# Minibinder changes against a SnoaL-like domain-containing protein

The target was a SnoaL-like domain-containing protein from Novosphingobium.

Target sequence: MTTNKDRALEACRLLSERDLDTMFAAFAEDGTWTMPYLPDRFAFAGERDKTAMRELLDGFLGGFEHFEFHVEQAVADGDTVAILGKSYGIGPRSAIYRNTYHLFFTYRDGVLLKVRELFDPYQVEAYVAQVEAQAA

Starting binder: GKIKVSEEELEKMNKMEAFDVTFRLVKKLFERRAEGLPEETKEEIKKEYGEFFMRNPVKFSKLPAEERRAIIRALEEALK

The predicted pose of the binder on its target:
Amino acid sequence: MTTNKDRALEACRLLSERDLDTMFAAFAEDGTWTMPYLPDRFAFAGERDKTAMRELLDGFLGGFEHFEFHVEQAVADGDTVAILGKSYGIGPRSAIYRNTYHLFFTYRDGVLLKVRELFDPYQVEAYVAQVEAQAA
Amino acid sequence: GKIKVSEEELEKMNKMEAFDVTFRLVKKLFERRAEGLPEETKEEIKKEYGEFFMRNPVKFSKLPAEERRAIIRALEEALK
């Protein structure tokens, strides 16, 4: 019997592999993914539907030469799974991306319905600054 | 999906919406360039889009709203 914890861990494994087709096939058509930051302060901020979030991840993850996502801890209670994780990436011209994540997954009948994602937006901006500086 | 944006929608668009529409339109330009090409070349074009995305998101998010709208108009024209 597949648990919601098993599903969330599989989603994180697929994210690490950047297998977004498989990952998003398990995401509800009415699902949402939220990065609850201020849109005026952080480029990726906001709540997105399935299509919009897929487009964001295609862009963000597609630029890495190498990308890993690792689960440090997972806690499940009913329809919810909380993930503590870390990422490591190597972008263009050896730019280095590191971040830490709190992912809160909500399931509906075994299908992923909501993701709420917190991370360090300064690490995203520091990574982008590396990429920008090397383009000059 | 259809990505044509009315002038009313452009005027009401917040920064997140403008960012998402912009990069979706850019992605479609890369996809059009990839049509009919070998799978290996399609994968190279996807990677090229990802690298483009990575260089531009902070710069785009800092533009004045009218400049963001002008970029969307130009991208829509380019996709015609």
């Amino acid at each position: 019997m597949t648990t919601n914890k098993d599903r969330a861990l599989e989603a994180c494994r697929l994210l690490s592999e950047r297998d977004l087709d498989t990952m998003f096939a398990a995401f509800a058509e009415d699902g949402t993914w939220t990065m609850p930051y201020l849109p005026d302060r952080f480029a990726f901020a906001g709540e997105r539907d399935k299509t919009a979030m897929r487009e964001l991840l295609d862009g963000f993850l597609g630029g890495f030469e190498h990308f890993e996502f690792h689960v440090e801890q997972a806690v499940a209670d009913g329809d919810t799974v909380a993930i503590l994780g870390k990422s490591y990436g190597i972008g263009p011209r050896s730019a280095i991306y590191r971040n830490t994540y709190h992912l809160f997954f909500t399931y509906r009948d075994g299908v992923l319905l909501k993701v709420r994602e917190l991370f360090d937006p300064y690490q995203v901006e520091a990574y982008v600054a590396q990429v920008e500086a090397q383009a000059a | 999906g259809k990505i044509k944006v009315s002038e009313e929608e452009l005027e009401k668009m917040n920064k997140m919406e403008a960012f998402d529409v912009t990069f979706r339109l850019v992605k479609k330009l890369f996809e059009r360039r990839a049509e009919g090409l070998p799978e290996e070349t399609k994968e190279e074009i996807k990677k090229e889009y990802g690298e483009f995305f990575m260089r531009n998101p902070v710069k785009f998010s800092k533009l004045p709203a009218e400049e963001r709208r002008a970029i969307i108009r130009a991208l829509e024209e380019a996709l015609k």

All structures and outcomes here were computed rather than measured, and real binding may differ.

## F19W and F53I

The first variant, F19W with F53I, was predicted to bind much more weakly than the starting design. The binder's Phe19 (helix 2) and Phe53 (helix 3) had both rested against target Phe44 and Leu56, with Phe53 also reaching Gly59 and Phe60. Afterwards the binder could not be placed reliably. A larger ring and a smaller, branched side chain may have spoiled the fit to this hydrophobic patch.

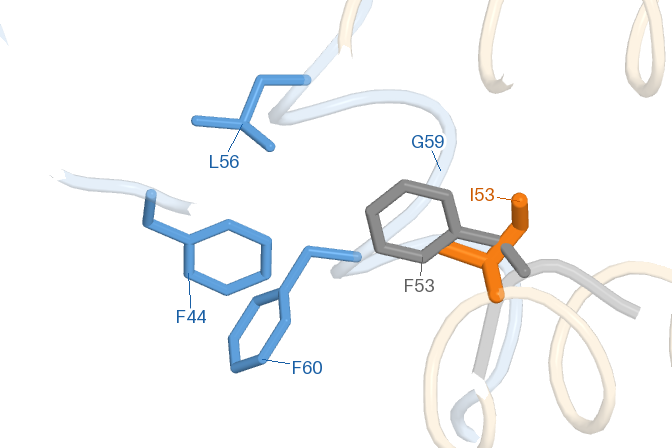
F53I, with the old side chain in gray, the new one in orange, and target Phe44, Leu56, Gly59 and Phe60 in blue. Here and below, any dashes link polar atoms that lie close in one sampled model; a bond that most other predictions lack is treated as absent in the text.

## K47R and M54Q

Combining K47R and M54Q in helix 3 made predicted binding far weaker. Binder Lys47 had formed a salt bridge with target Glu65, while Met54 lay against target Phe60 and Tyr127. No dependable pose emerged, but glutamine's polar amide plausibly suited those aromatic rings poorly.

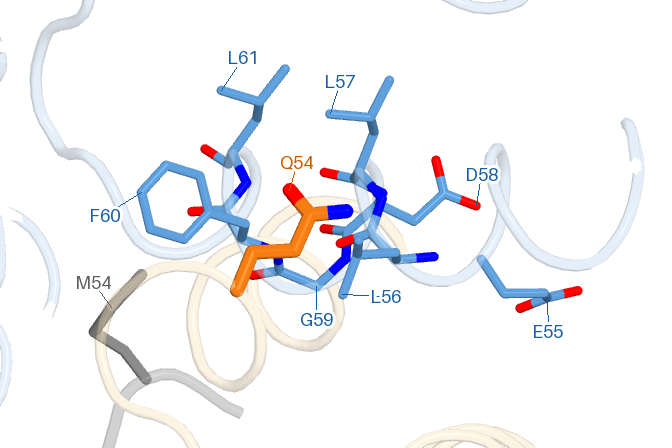
M54Q, overlaid on the earlier design's pose, with target residues Glu55 through Leu61.

## K27H and R55T

With K27H and R55T, the binder was predicted to bind much more weakly. Its Lys27 (helix 2) had paired with target Glu55 and Asp58, and its Arg55 (helix 3) had touched target Val131. The new pose was uncertain, though the shorter, largely uncharged replacements probably could not sustain those interactions.

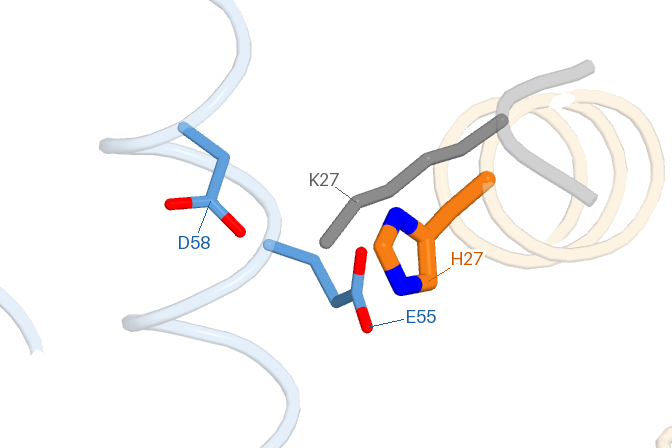
K27H, overlaid on the earlier design's pose, with target Glu55 and Asp58.

## K15N and P57M

The variant carrying K15N and P57M was predicted to bind far more tightly and became the running best. In helix 2, Lys15 had only grazed target Pro39 and Asp40, whereas Asn15 sat against Pro39 and hydrogen-bonded to its backbone. In helix 3, Pro57 had touched target Phe44, and the longer Met57 also reached Phe60 and Val128.

Elsewhere, binder Phe19 shifted from target Phe44 to Ala43, and binder Arg24 replaced Lys27 as the partner of target Glu55. Both the hydrogen bond and the fuller hydrophobic packing may have helped, but neither change was tested alone.

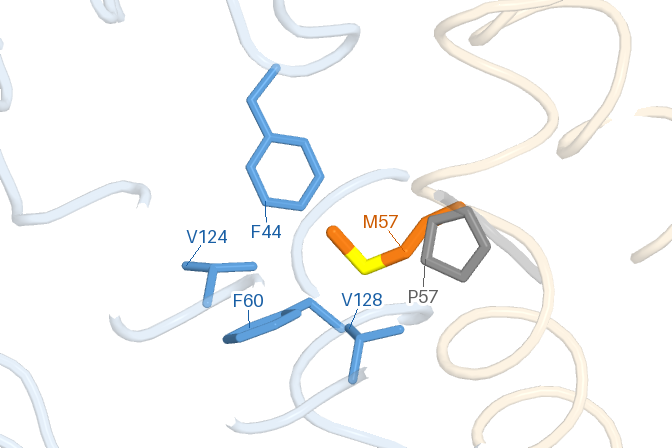
P57M with target Phe44, Phe60, Val124 and Val128.

## D20A and Y49H

D20A together with Y49H greatly weakened predicted binding relative to the running best. Binder Asp20 (helix 2) had made a salt bridge with target Arg48, and Tyr49 (helix 3) had lain over target Gly59. The variant had no trustworthy placement. Alanine cannot form that bridge, a likely cost, although histidine may also have contributed.

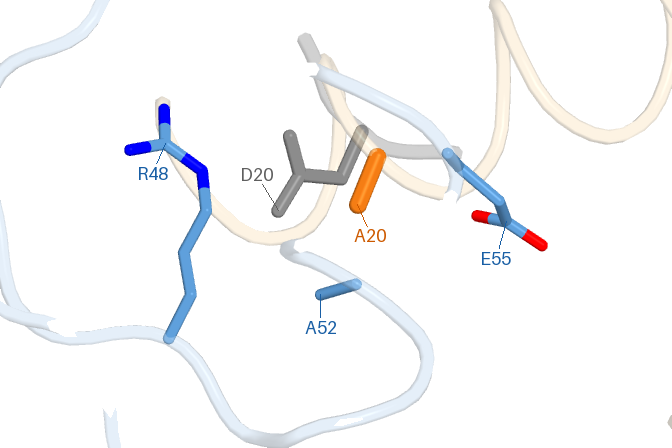
D20A with target Arg48, Ala52 and Glu55.

## F19H and K27E

The F19H and K27E variant was predicted to bind far more weakly. Binder Phe19 had contacted target Ala43 and Leu56, and Lys27 had paired with target Asp58. Without a reliable pose, chemistry offered the only clues: histidine made a hydrophobic contact more polar, and glutamate may have been repelled by the target's acidic side chains.

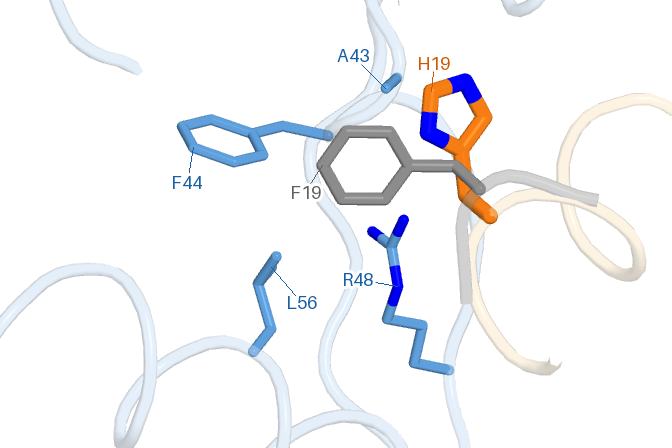
F19H, overlaid on the earlier design's pose, with target Ala43, Phe44, Arg48 and Leu56.

## D20E and K47L

Pairing D20E with K47L gave much weaker predicted binding. Binder Glu20 kept the salt bridge to target Arg48, and position 47 only skimmed the target near Gly62, before and after. Binder Glu51 gained a bridge to target Arg93, but Met54 lost touch with target Phe64, and Met57 with target Phe60. The longer acid may have nudged the binder out of place, though the contacts did not clearly explain so large a loss.

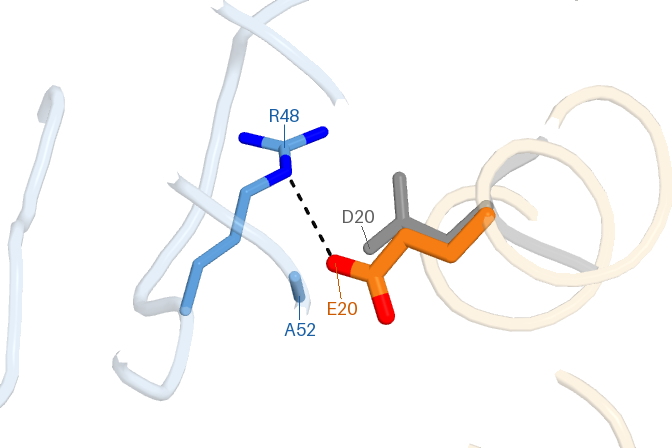
D20E with target Arg48 and Ala52.

## M54L

The single change M54L was predicted to tighten binding and was carried forward. Binder Met54 had touched target Gly63, Phe64 and Tyr127. Leucine kept Tyr127 and traded the others for Pro92, Val128 and Val131, while binder Arg55 gained contact with target Ala135. A compact, branched hydrophobic group apparently fitted better against the target helix bearing Tyr127.

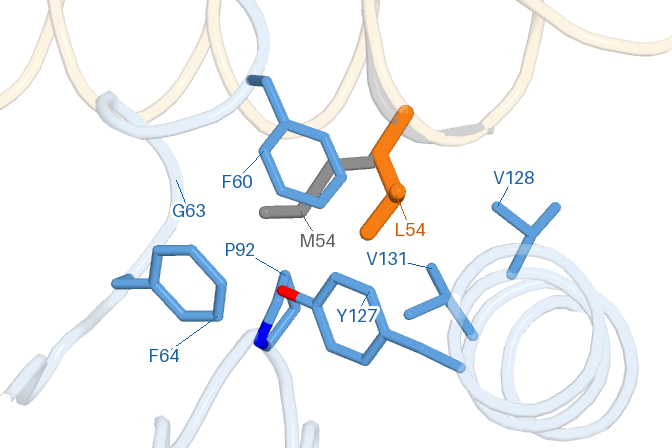
M54L with target Phe60, Gly63, Phe64, Pro92, Tyr127, Val128 and Val131.

## M16G

With M16G, the design was predicted to bind more weakly. Met16, in binder helix 2, had stretched along the target strand at Gly46, Glu47 and Arg48. Glycine scarcely reached Arg48, and binder Arg55 also lost target Ala135. Removing the side chain probably left the strand uncovered and may have loosened the binder's helix.

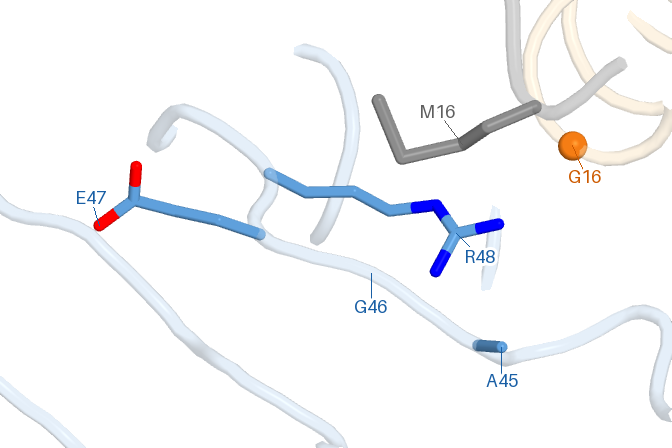
M16G with target Ala45, Gly46, Glu47 and Arg48.

## D20V

On its own, D20V made predicted binding much weaker. Binder Val20 gave up the salt bridge with target Arg48 and instead met Ala52, Glu55 and Leu56. Binder Met16 moved from target Gly46 and Glu47 toward Phe44 and Leu56, and binder Phe19 regained Phe44. The added hydrophobic contact seemingly could not replace a charge pair that helped position helix 2.

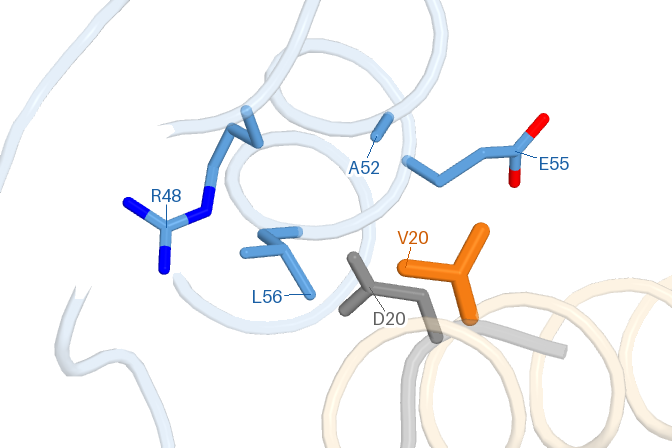
D20V with target Arg48, Ala52, Glu55 and Leu56.

## D20V and V26A

The variant combining D20V with V26A was predicted to bind far more weakly than the running best. Binder Val20 again exchanged target Arg48 for Ala52 and Leu56, and binder Met16 slipped off target Gly46 and Glu47. Position 26 in helix 2 had no lasting target contact as either residue, so D20V was the likelier cause.

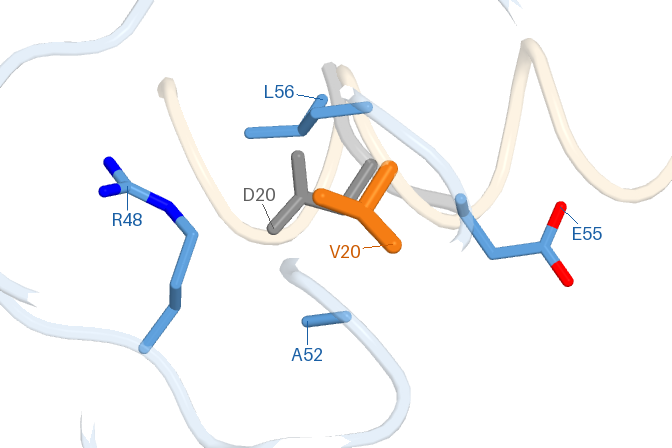
D20V shown with Arg48, Ala52, Glu55 and Leu56 of the target.

## R24K and L54V

R24K and L54V produced a design predicted to bind more tightly, which became the running best. Binder Arg24 (helix 2) had bridged to target Glu55, whereas Lys24 made no persistent contact. Binder Val54 retained target Tyr127 and Val131 but lost Pro92 and Val128. These losses did not explain the gain, although the smaller valine may have sat more comfortably.

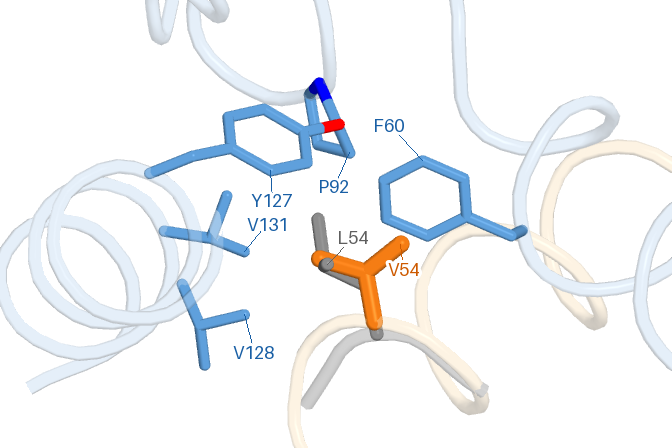
L54V with target Phe60, Pro92, Tyr127, Val128 and Val131.

## V54L

The reversal V54L, with Lys24 retained, was predicted to bind more weakly. Binder Leu54 touched target Phe60 and Tyr127 rather than Tyr127 and Val131, and binder Glu51 lost its salt bridge to target Arg93. This isolated a preference for valine in this background, perhaps because extra bulk disturbed neighboring contacts.

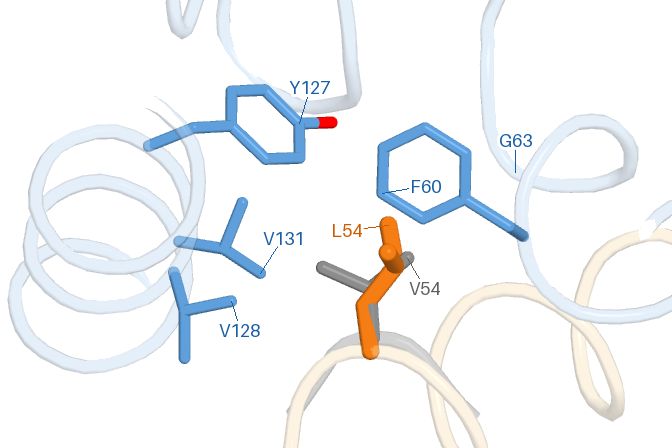
V54L with target Phe60, Gly63, Tyr127, Val128 and Val131.

## K62R

K62R left predicted binding about the same and was not kept. At this helix 3 position, lysine and arginine each formed a salt bridge with target Glu125, suggesting that either positive group could serve.

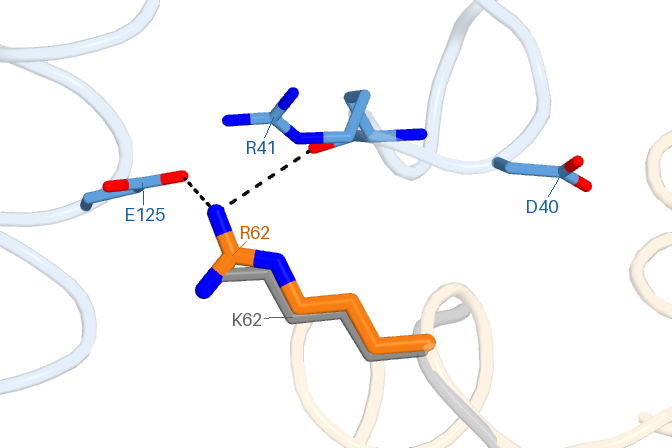
K62R with target Asp40, Arg41 and Glu125.

## D20V and V54L

Together, D20V and V54L were predicted to weaken binding greatly. Binder Val20 met target Ala52 instead of Arg48, and Leu54 again swapped target Val131 for Phe60. The hydrogen bond from binder Asn15 to target Pro39 also disappeared. The result agreed with the predicted cost of each change alone.

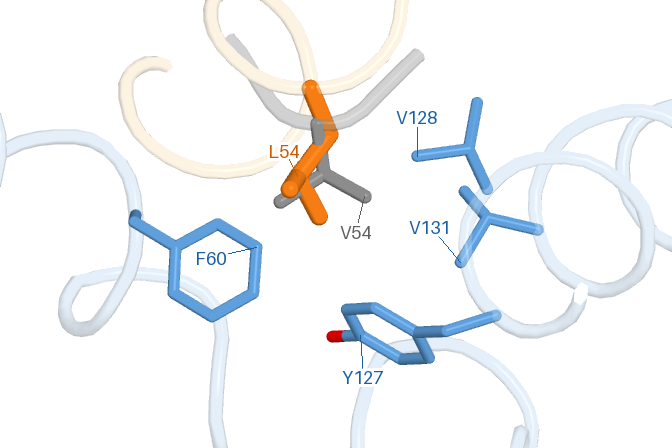
V54L with target Phe60, Tyr127, Val128 and Val131.

## K24G and K47R

The K24G and K47R variant was predicted to bind about as tightly as the running best, which stayed in place. Binder position 24 still had no consistent target contact. Binder Arg47 lost lysine's salt bridge with target Glu65 and only brushed that region, so the bridge appeared dispensable. This also pointed toward M54Q as the problem in the earlier K47R variant, although the backgrounds differed.

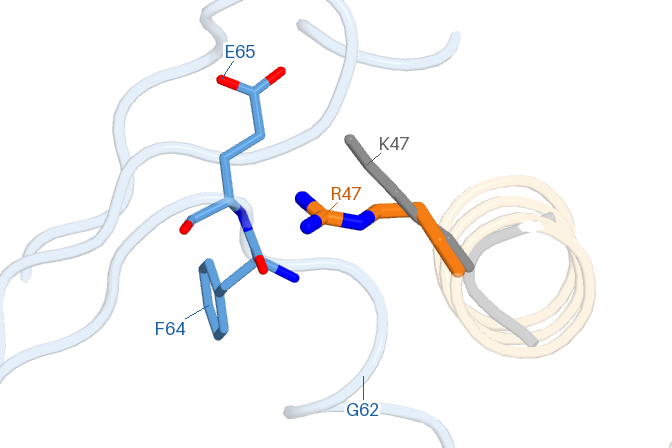
K47R with target Gly62, Phe64 and Glu65.

## F19Y

With F19Y, the binder was predicted to bind more weakly. Its Phe19 had lain against target Ala43 and Leu56, but tyrosine kept only Ala43. The added hydroxyl was probably hard to accommodate on this nonpolar surface.

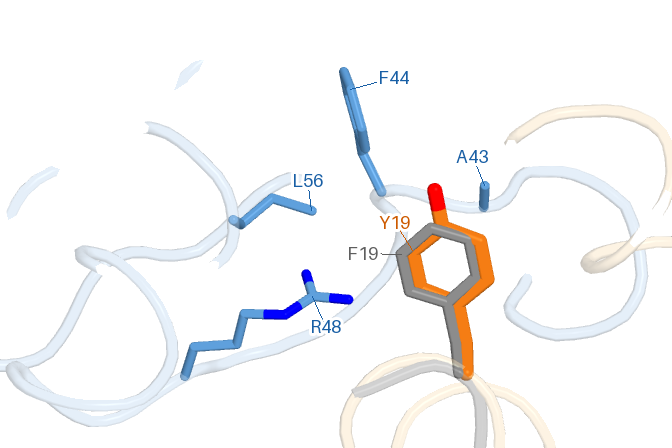
F19Y with target Ala43, Phe44, Arg48 and Leu56.

## K15N, R24K, M54V and P57M combined

The overall best design carried K15N, R24K, M54V and P57M. It had a confidently modelled interface and was predicted to bind far more tightly than the start.

Final binder: GKIKVSEEELEKMNNMEAFDVTFKLVKKLFERRAEGLPEETKEEIKKEYGEFFVRNMVKFSKLPAEERRAIIRALEEALK

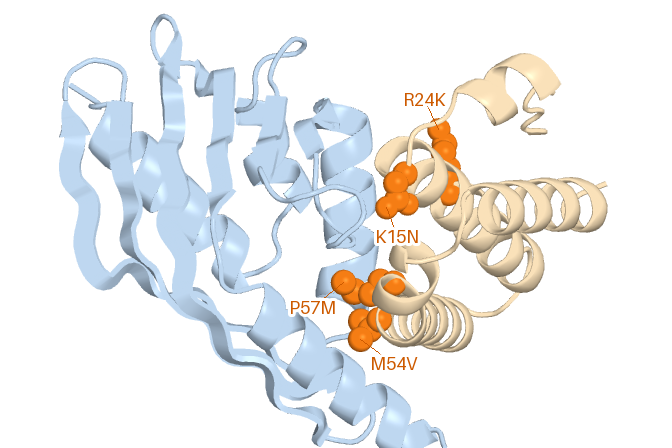
The whole final complex, with the target in pale blue, the binder in pale orange and side chains that differ from the start as orange spheres.

## What the target wanted from a binder

The predictions favored a hydrophobic face on binder helix 3, with Phe53, Met57 and Val58 covering target Phe44, Leu56, Phe60 and Val128. At binder position 54, facing target Tyr127 and Val131, small and nonpolar did best: leucine improved on methionine, and valine on leucine.

On helix 2, they favored Asp20 paired with target Arg48, Met16 along the target strand, and Phe19 against target Ala43 and Leu56. Asn15 supplied a hydrogen bond to the backbone of target Pro39, though its benefit was never separated from that of Met57.

Complementary charges surrounded these contacts: binder Lys27 met target Glu55 and Asp58, Glu51 met target Arg93, and Lys62 met target Glu125. Binder positions 24, 47 and 62 tolerated some variation.

The predictions argued against valine at binder position 20, glycine at 16 and tyrosine at 19. Paired changes also cautioned, less conclusively, against other replacements for Asp20 or Phe19, removing the ring at 53, a polar residue at 54 and losing the positive charge at 27.